Biochemist: The target is the flagellar export chaperone FliS from Brevibacillus: MSNLLQQNAYLRNSIDTAQPAQLLIMLYDGAIKFAKLTIEAIKENKIVEAHNYNLRVQNIIEELMSTLNHDYEISKQLHSLYEFYLHLLITANMTKDIAPIQEFLAQFTELRNSWLQASKVARSNG

The starting binder is this nanobody, numbered sequentially along its chain: DVQLQESGGGLVQAGGSLRLSCAASGSLLSARLSGWWRQAPGKEREFVARISREGTTFLADSVKGRFTISIDSAENTLALQMNRLKPEDTAVYYCFAYYSRAYWGQGTQVTVSS

Backbone model:
């Protein structure tokens, strides 16, 4: 997973044309923040807060899906991953279980770090 | 509120087939996710299958290859085709549609006799 993003032309094109890597990392960090808040709200039995925080994460994932440029092969893989993440988030919101959110966090944080590393490589090569 | 109504449950012999249907009062193509969960006696509710508004499907490992999920957009119904049924598939099956929250059907009983 992580090395694929470092070599992907999609990230290089994004960085070169619009500095969208900053926006992407900000969206990832927002999703991670609200996912952590969702877990804490569930543990404290604050069901309405947990629902609303989880919904914010879902909205971010849909935003990421809507901005994919499907001219690139990596976007098909990202689309499948984002659909899986949406499934995890929805499952957690339906059941109020933290396990699906913990799985989301682990994978999404790794993906976020891969984007950060890919952006460093792209700037170094450019 | 979206209302969901399951139908098609019943008693079937092992190896047989059933088709569950779920009629929805709200558009299933506008849901983020639609699908089926089931609950066997004395067990926790478990995921069976889901379908996205774009038609991407995912099935639990225990039913993969035997069950198929689909949306009929013209009739606005969610279907679960269940083939090669086993006694372990015996459960109450619930359809759901998720928009900003989940809406559930009341459930339909599926019983598979050996």
């Amino acid at each position: 997973m992580s090395n694929l993003l470092q070599q992907n032309a999609y990230l290089r094109n994004s960085i070169d044309t619009a500095q969208p890597a900053q926006l992407l990392i900000m969206l990832y960090d927002g999703a991670i923040k609200f996912a952590k808040l969702t877990i804490e709200a569930i543990k404290e039995n604050k069901i309405v807060e947990a629902h609303n925080y989880n919904l914010r994460v879902q909205n971010i994932i849909e935003e990421l899906m809507s901005t994919l440029n499907h001219d690139y092969e990596i976007s098909k893989q990202l689309h499948s991953l984002y659909e899986f993440y949406l499934h995890l988030l929805i499952t957690a919101n339906m059941t109020k279980d933290i396990a699906p959110i913990q799985e989301f966090l682990a994978q999404f944080t790794e993906l976020r770090n891969s984007w950060l590393q890919a952006s460093k490589v792209a700037r170094s090569n450019g | 509120d979206v209302q969901l109504q399951e139908s098609g449950g019943g008693l079937v012999q092992a190896g047989g087939s059933l088709r569950l249907s779920c009629a929805a009062s709200g558009s299933l193509l506008s849901a983020r996710l639609s699908g089926w969960w089931r609950q066997a006696p004395g067990k926790e509710r478990e995921f069976v299958a889901r379908i996205s508004r774009e038609g991407t499907t995912f099935l639990a490992d225990s039913v993969k290859g035997r069950f198929t999920i689909s949306i009929d957009s013209a009739e606005n119904t969610l279907a679960l085709q269940m083939n090669r049924l086993k006694p372990e598939d015996t459960a109450v099956y619930y359809c759901f549609a998720y928009y900003s929250r989940a809406y559930w059907g009341q459930g339909t009983q599926v019983t598979v006799s050996s």

Structural biologist: All structures and binding effects here are predicted rather than measured.

Biochemist: Is changing the binder's Ala102 to Leu, in CDR3, expected to enhance or reduce affinity?

Structural biologist: It is expected to reduce it greatly. Alanine rests against target Met94, whereas the leucine mutant has no reliable placement on FliS. There may be room here only for a small side chain. The starting design remains our reference, the best so far.

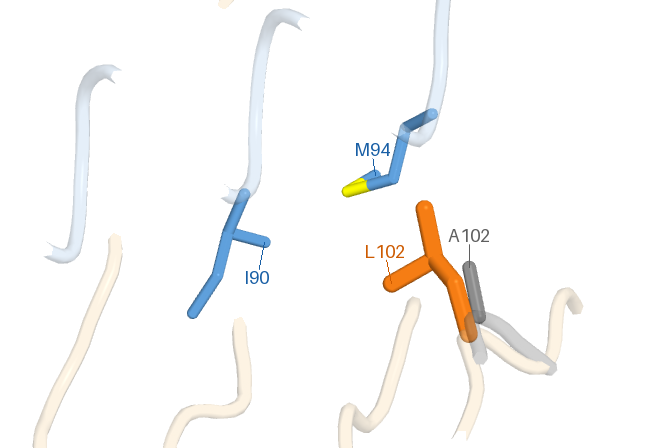
Binder Ala102 to Leu is overlaid on the earlier pose, with the old side chain gray, the new one orange, and target Ile90 and Met94 blue. In every panel, a dashed line is a polar contact in that particular model; some don't hold up in repeat predictions, and the text doesn't count them.

Biochemist: What does Ser100 to Leu, also in CDR3, do to the interaction?

Structural biologist: Nothing notable in the prediction, so the reference stays. Both residues touch target Leu55 and hydrogen-bond to target His51. That bond uses the backbone, which may explain the tolerance.

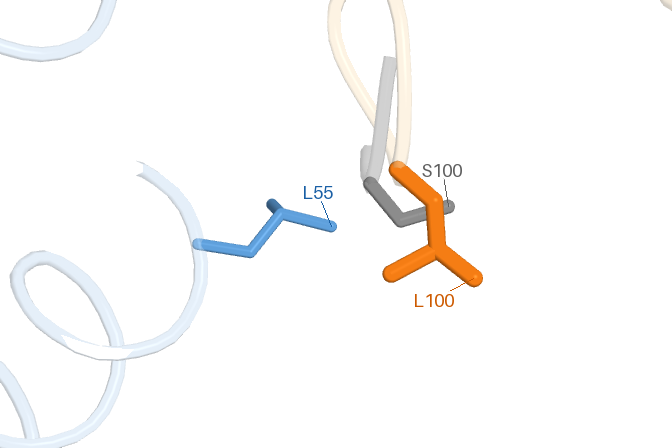
Binder Ser100 to Leu is shown with target Leu55.

Biochemist: Does Arg32 to Lys, in CDR1, hurt or help binding?

Structural biologist: It hurts predicted binding badly. Arginine hydrogen-bonds to target Gln58 and Asn59 and forms a salt bridge with Glu62. Lysine keeps the charge, yet the bound arrangement becomes uncertain. Its single amine probably cannot serve as many partners as arginine's broad guanidinium group.

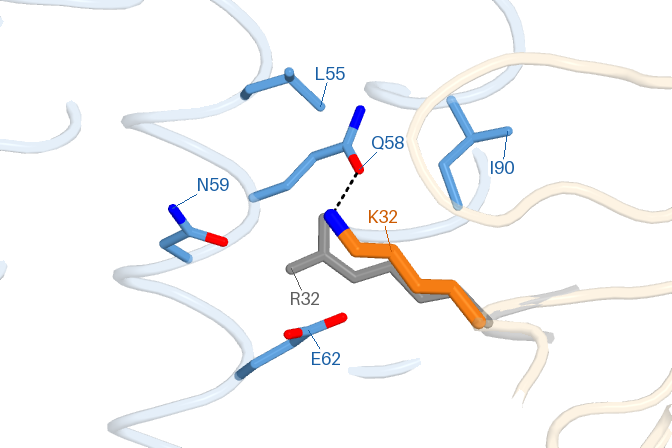
Binder Arg32 to Lys is shown with target Gln58, Asn59 and Glu62.

Biochemist: Should Arg32 to His raise or lower affinity?

Structural biologist: It is expected to lower it sharply, and no convincing complex emerges. Histidine is shorter and mostly neutral, so it likely cannot reproduce arginine's polar network.

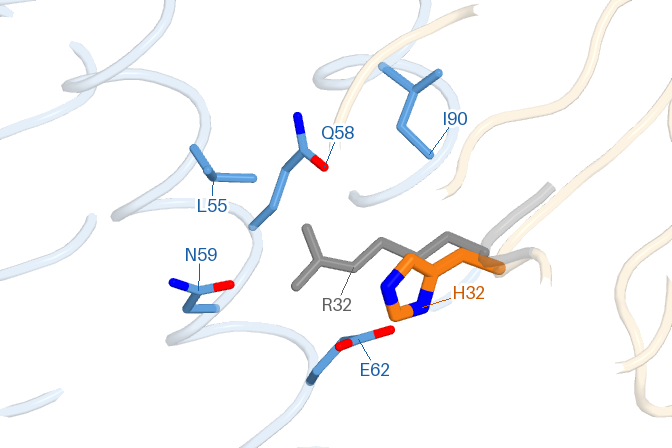
Binder Arg32 to His is overlaid on the earlier pose beside target Gln58, Asn59 and Glu62.

Biochemist: How does Tyr98 to Gln, in CDR3, affect the interaction?

Structural biologist: It greatly loosens the modelled interaction. Tyrosine hydrogen-bonds to target Gln58 and Asn93 while lying against Gln58, Ile90 and Met94. The mutant has no dependable pose, suggesting that a polar group without the ring is insufficient.

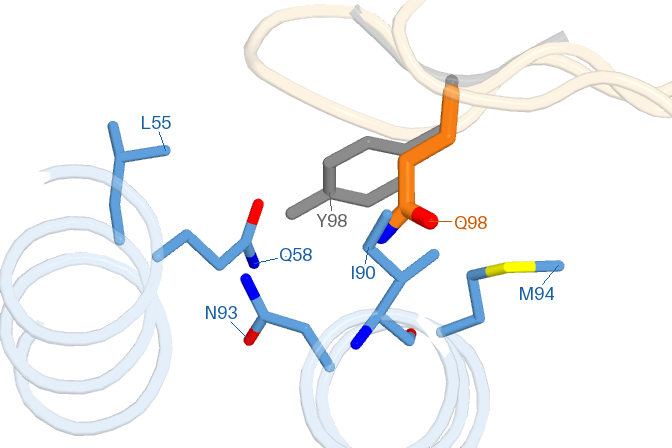
Binder Tyr98 to Gln is overlaid on the earlier pose beside target Gln58, Ile90, Asn93 and Met94.

Biochemist: Does Arg53 to Glu, in CDR2, help or hurt?

Structural biologist: It is predicted to hurt severely. Arginine forms a salt bridge with target Glu62, and the mutant cannot be placed with confidence. Reversing the charge plausibly turns attraction into repulsion.

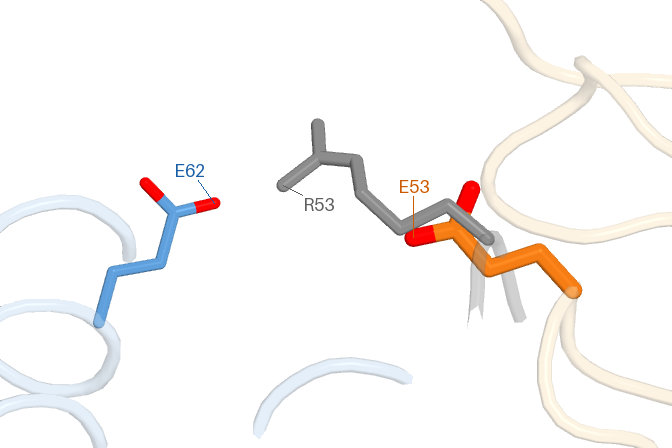
Binder Arg53 to Glu is shown with target Glu62.

Biochemist: Is Ser100 to Glu expected to enhance or reduce affinity?

Structural biologist: It is expected to enhance it, and this mutant becomes the reference. The backbone bond to target His51 persists, while the contact with target Leu55 disappears. With no new partner, the contacts don't explain the gain.

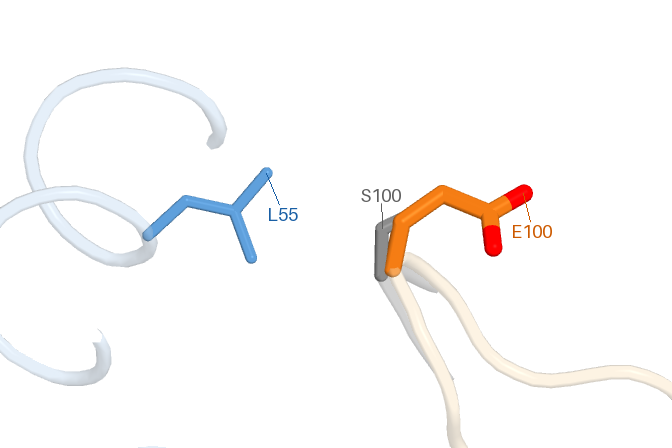
Binder Ser100 to Glu is shown with target Leu55.

Biochemist: What does Ser52 to Ala, in CDR2, do to the interaction?

Structural biologist: It loosens the predicted interaction a great deal. In the reference, serine hydrogen-bonds to target Glu83, which alanine only grazes. Since the edit removes just a hydroxyl, that bond seems important.

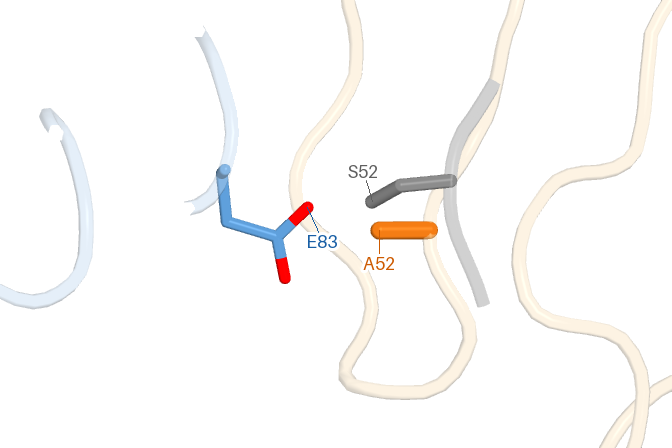
Binder Ser52 to Ala is shown with target Glu83.

Biochemist: Does Tyr98 to Arg hurt or help?

Structural biologist: It hurts computed binding badly, leaving no trustworthy pose. Arginine can donate hydrogen bonds, but a flexible, charged chain is probably a poor substitute for a ring against the target's nonpolar Ile90 and Met94.

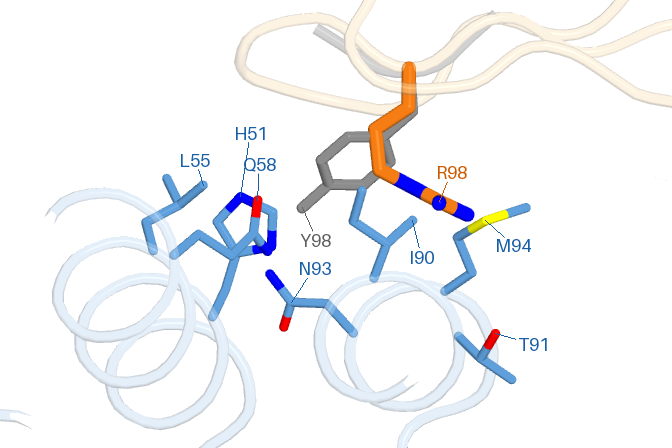
Binder Tyr98 to Arg is overlaid on the earlier pose beside target Gln58, Ile90, Asn93 and Met94.

Biochemist: Should Tyr98 to Leu raise or lower affinity?

Structural biologist: Predicted affinity falls steeply, and the binding geometry is unresolved. Leucine is hydrophobic, but its side chain cannot make tyrosine's hydrogen bonds to target Gln58 and Asn93. Nonpolar bulk alone appears inadequate too.

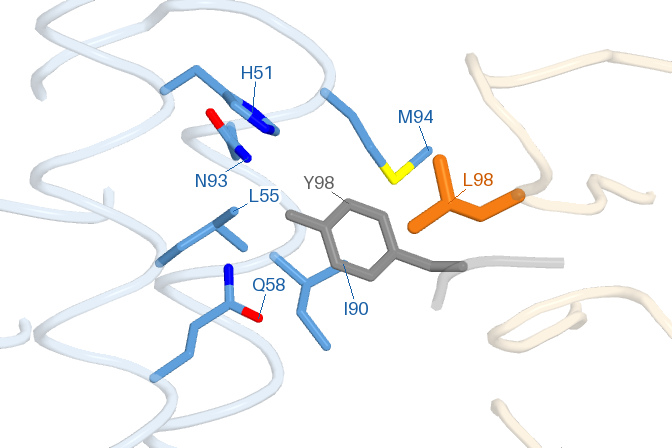
Binder Tyr98 to Leu is shown with target Gln58, Ile90, Asn93 and Met94.

Biochemist: What happens to the interaction with Tyr98 to Trp?

Structural biologist: It is predicted to loosen greatly, with no reliable complex. Tryptophan is aromatic, but larger and without the hydroxyl. Taken together, these substitutions suggest that the site needs both tyrosine's shape and its polar tip.

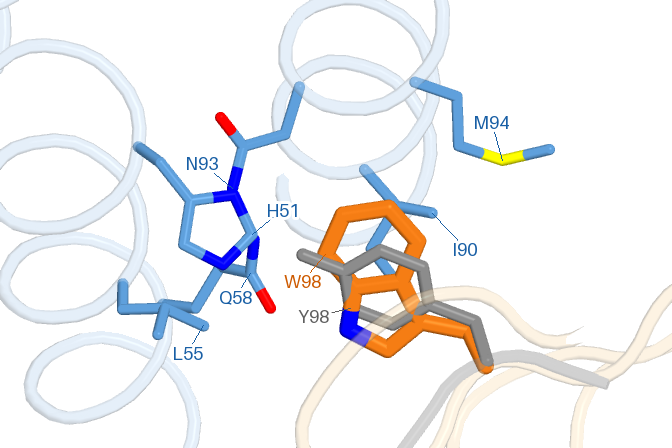
Binder Tyr98 to Trp is overlaid on the earlier pose beside target Gln58, Ile90, Asn93 and Met94.

Biochemist: Does Ser52 to Gln help or hurt?

Structural biologist: It hurts modelled binding severely, and the binder's placement becomes doubtful. Glutamine can hydrogen-bond, but it may be too long to meet target Glu83 as serine does.

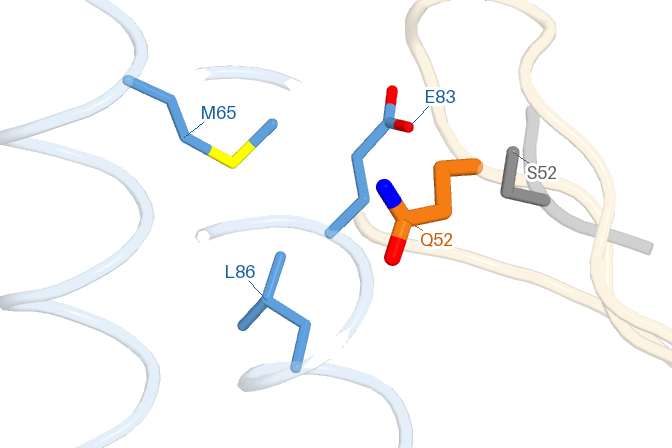
Binder Ser52 to Gln is shown with target Met65, Glu83 and Leu86.

Biochemist: Is Ser52 to Leu likely to enhance or reduce affinity?

Structural biologist: A large reduction is expected, without a credible bound structure. Leucine adds bulk and offers no side-chain donor to target Glu83. This position seems to need something both small and polar.

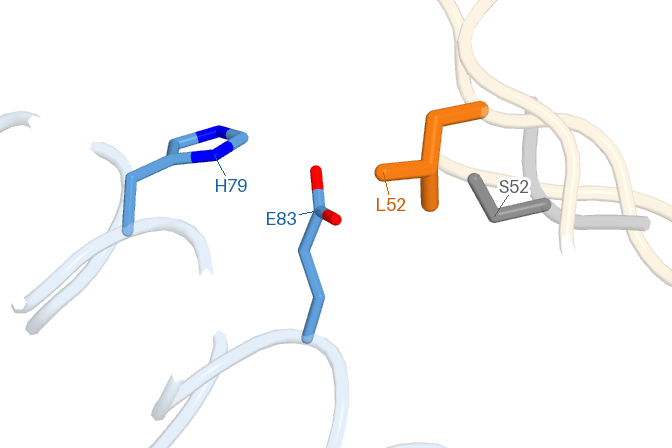
Binder Ser52 to Leu is shown with target His79 and Glu83.

Biochemist: What does Arg50 to Tyr, in CDR2, do to the interaction?

Structural biologist: It tightens the predicted interaction and joins Glu100 in the reference. Arginine touches and hydrogen-bonds to target His87. Tyrosine still touches it, but hydrogen-bonds to target Thr91 instead and reaches Met94. The binder's Phe58 also gains contact with target Phe84 and His87, so the benefit may come from broader packing.

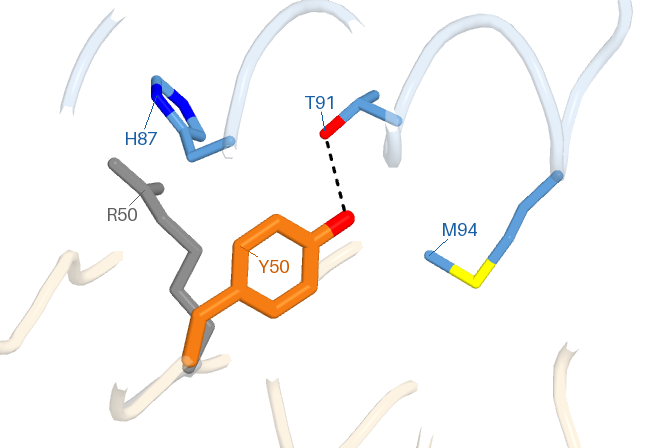
Binder Arg50 to Tyr is shown with target His87, Thr91 and Met94.

Biochemist: Does Glu54 to His, in CDR2, hurt or help?

Structural biologist: It helps predicted binding and is carried forward. Glutamate hydrogen-bonds to target His79 but sits near another negative charge, target Glu83. Histidine lies against both. The binder's Phe58 now touches that glutamate too, although binder Thr56 loses its hydrogen bond to it. Relief of repulsion plausibly outweighs the lost bonds.

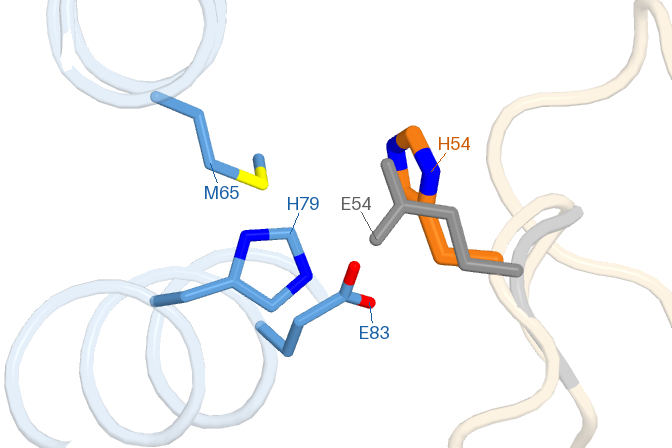
Binder Glu54 to His is shown with target Met65, His79 and Glu83.

Biochemist: Should Arg32 to Asp raise or lower affinity?

Structural biologist: It is expected to lower it drastically. The reference's arginine bonds to target Gln58 and Asn59 and contacts Glu62, while the mutant has no well-defined pose. Aspartate is probably too short for those bonds and may repel the glutamate.

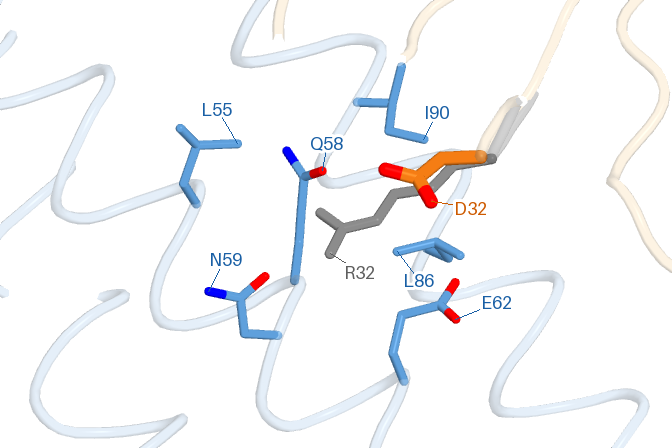
Binder Arg32 to Asp is overlaid on the earlier pose beside target Gln58, Asn59 and Glu62.

Biochemist: How does Phe58 to Ile, in CDR2, affect the interaction?

Structural biologist: It loosens the computed interaction, so phenylalanine stays. The ring spans target Glu83, Phe84 and His87, whereas isoleucine reaches only His87. Binder Arg32 also loses its packing against target Gln58. The smaller, branched chain apparently covers this surface less well.

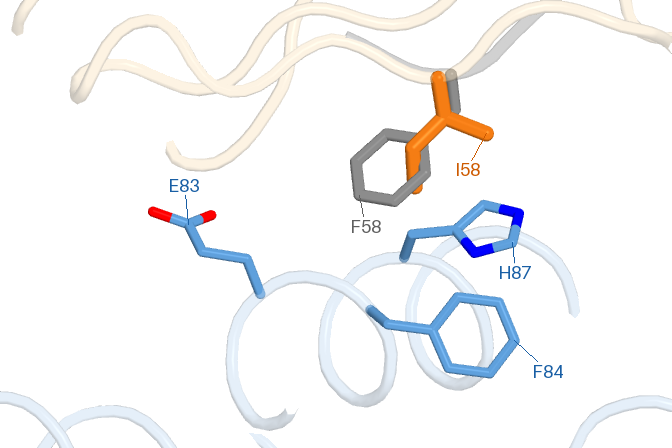
Binder Phe58 to Ile is shown with target Glu83, Phe84 and His87.

Biochemist: Does Leu33 to Ala, in CDR1, help or hurt?

Structural biologist: It is predicted to help, and this mutant becomes the reference. Leucine contacts target His87 and Ile90, while alanine merely brushes Ile90. Elsewhere, binder Trp37, Phe47 and Tyr50 gain contacts with target Thr91, His87 and Ile90, respectively, although Tyr50 gives up its bond to Thr91 and its contact with Met94. Trimming the side chain may let its neighbours settle better.

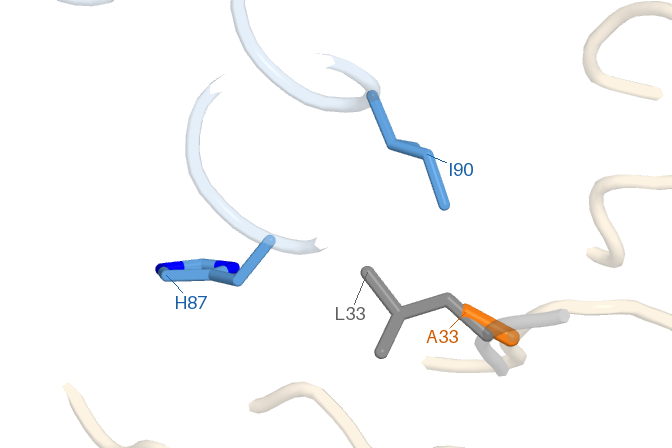
Binder Leu33 to Ala is shown with target His87 and Ile90.

Biochemist: Which design is best overall?

Structural biologist: The one combining Leu33 to Ala, Arg50 to Tyr, Glu54 to His and Ser100 to Glu: DVQLQESGGGLVQAGGSLRLSCAASGSLLSARASGWWRQAPGKEREFVAYISRHGTTFLADSVKGRFTISIDSAENTLALQMNRLKPEDTAVYYCFAYYERAYWGQGTQVTVSS

It is predicted to bind far better than the starting design, with a confidently modelled interface.

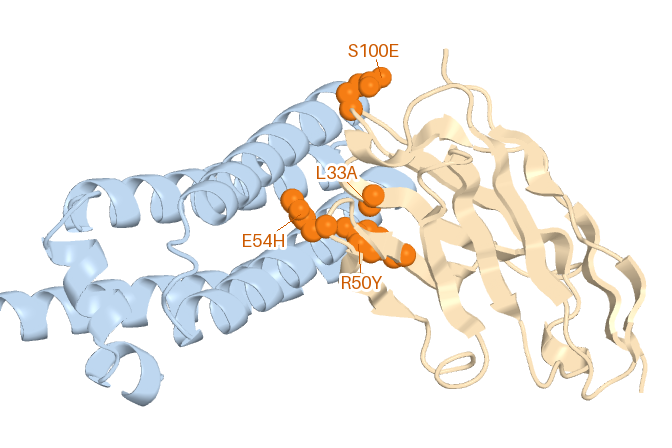
The final complex shows the target in pale blue and the binder in pale orange, with side chains that differ from the start as orange spheres.

Biochemist: What does this target want from a binder?

Structural biologist: On these helices, the predictions favor binder Arg32 for target Gln58, Asn59 and Glu62, with binder Arg53 also pairing with Glu62. They favor binder Tyr98, which combines hydrogen bonds to target Gln58 and Asn93 with packing against Ile90 and Met94. That methionine also meets the binder's Trp37, Phe96, Ala102 and Trp104.

Near target Glu83, the preferred binder residues are a small hydroxyl-bearing Ser52 and histidine rather than glutamate at 54. Around target His87, they are aromatic Tyr50 and Phe58, alongside a small Ala33. Binder position 100 bonds through its backbone and is more permissive, with glutamate the best of those tried.

The predictions argue against putting acidic side chains beside target Glu62 or Glu83, adding bulk at binder positions 52 or 102, removing the ring at 58, and replacing Arg32 or Tyr98, even with chemically similar residues.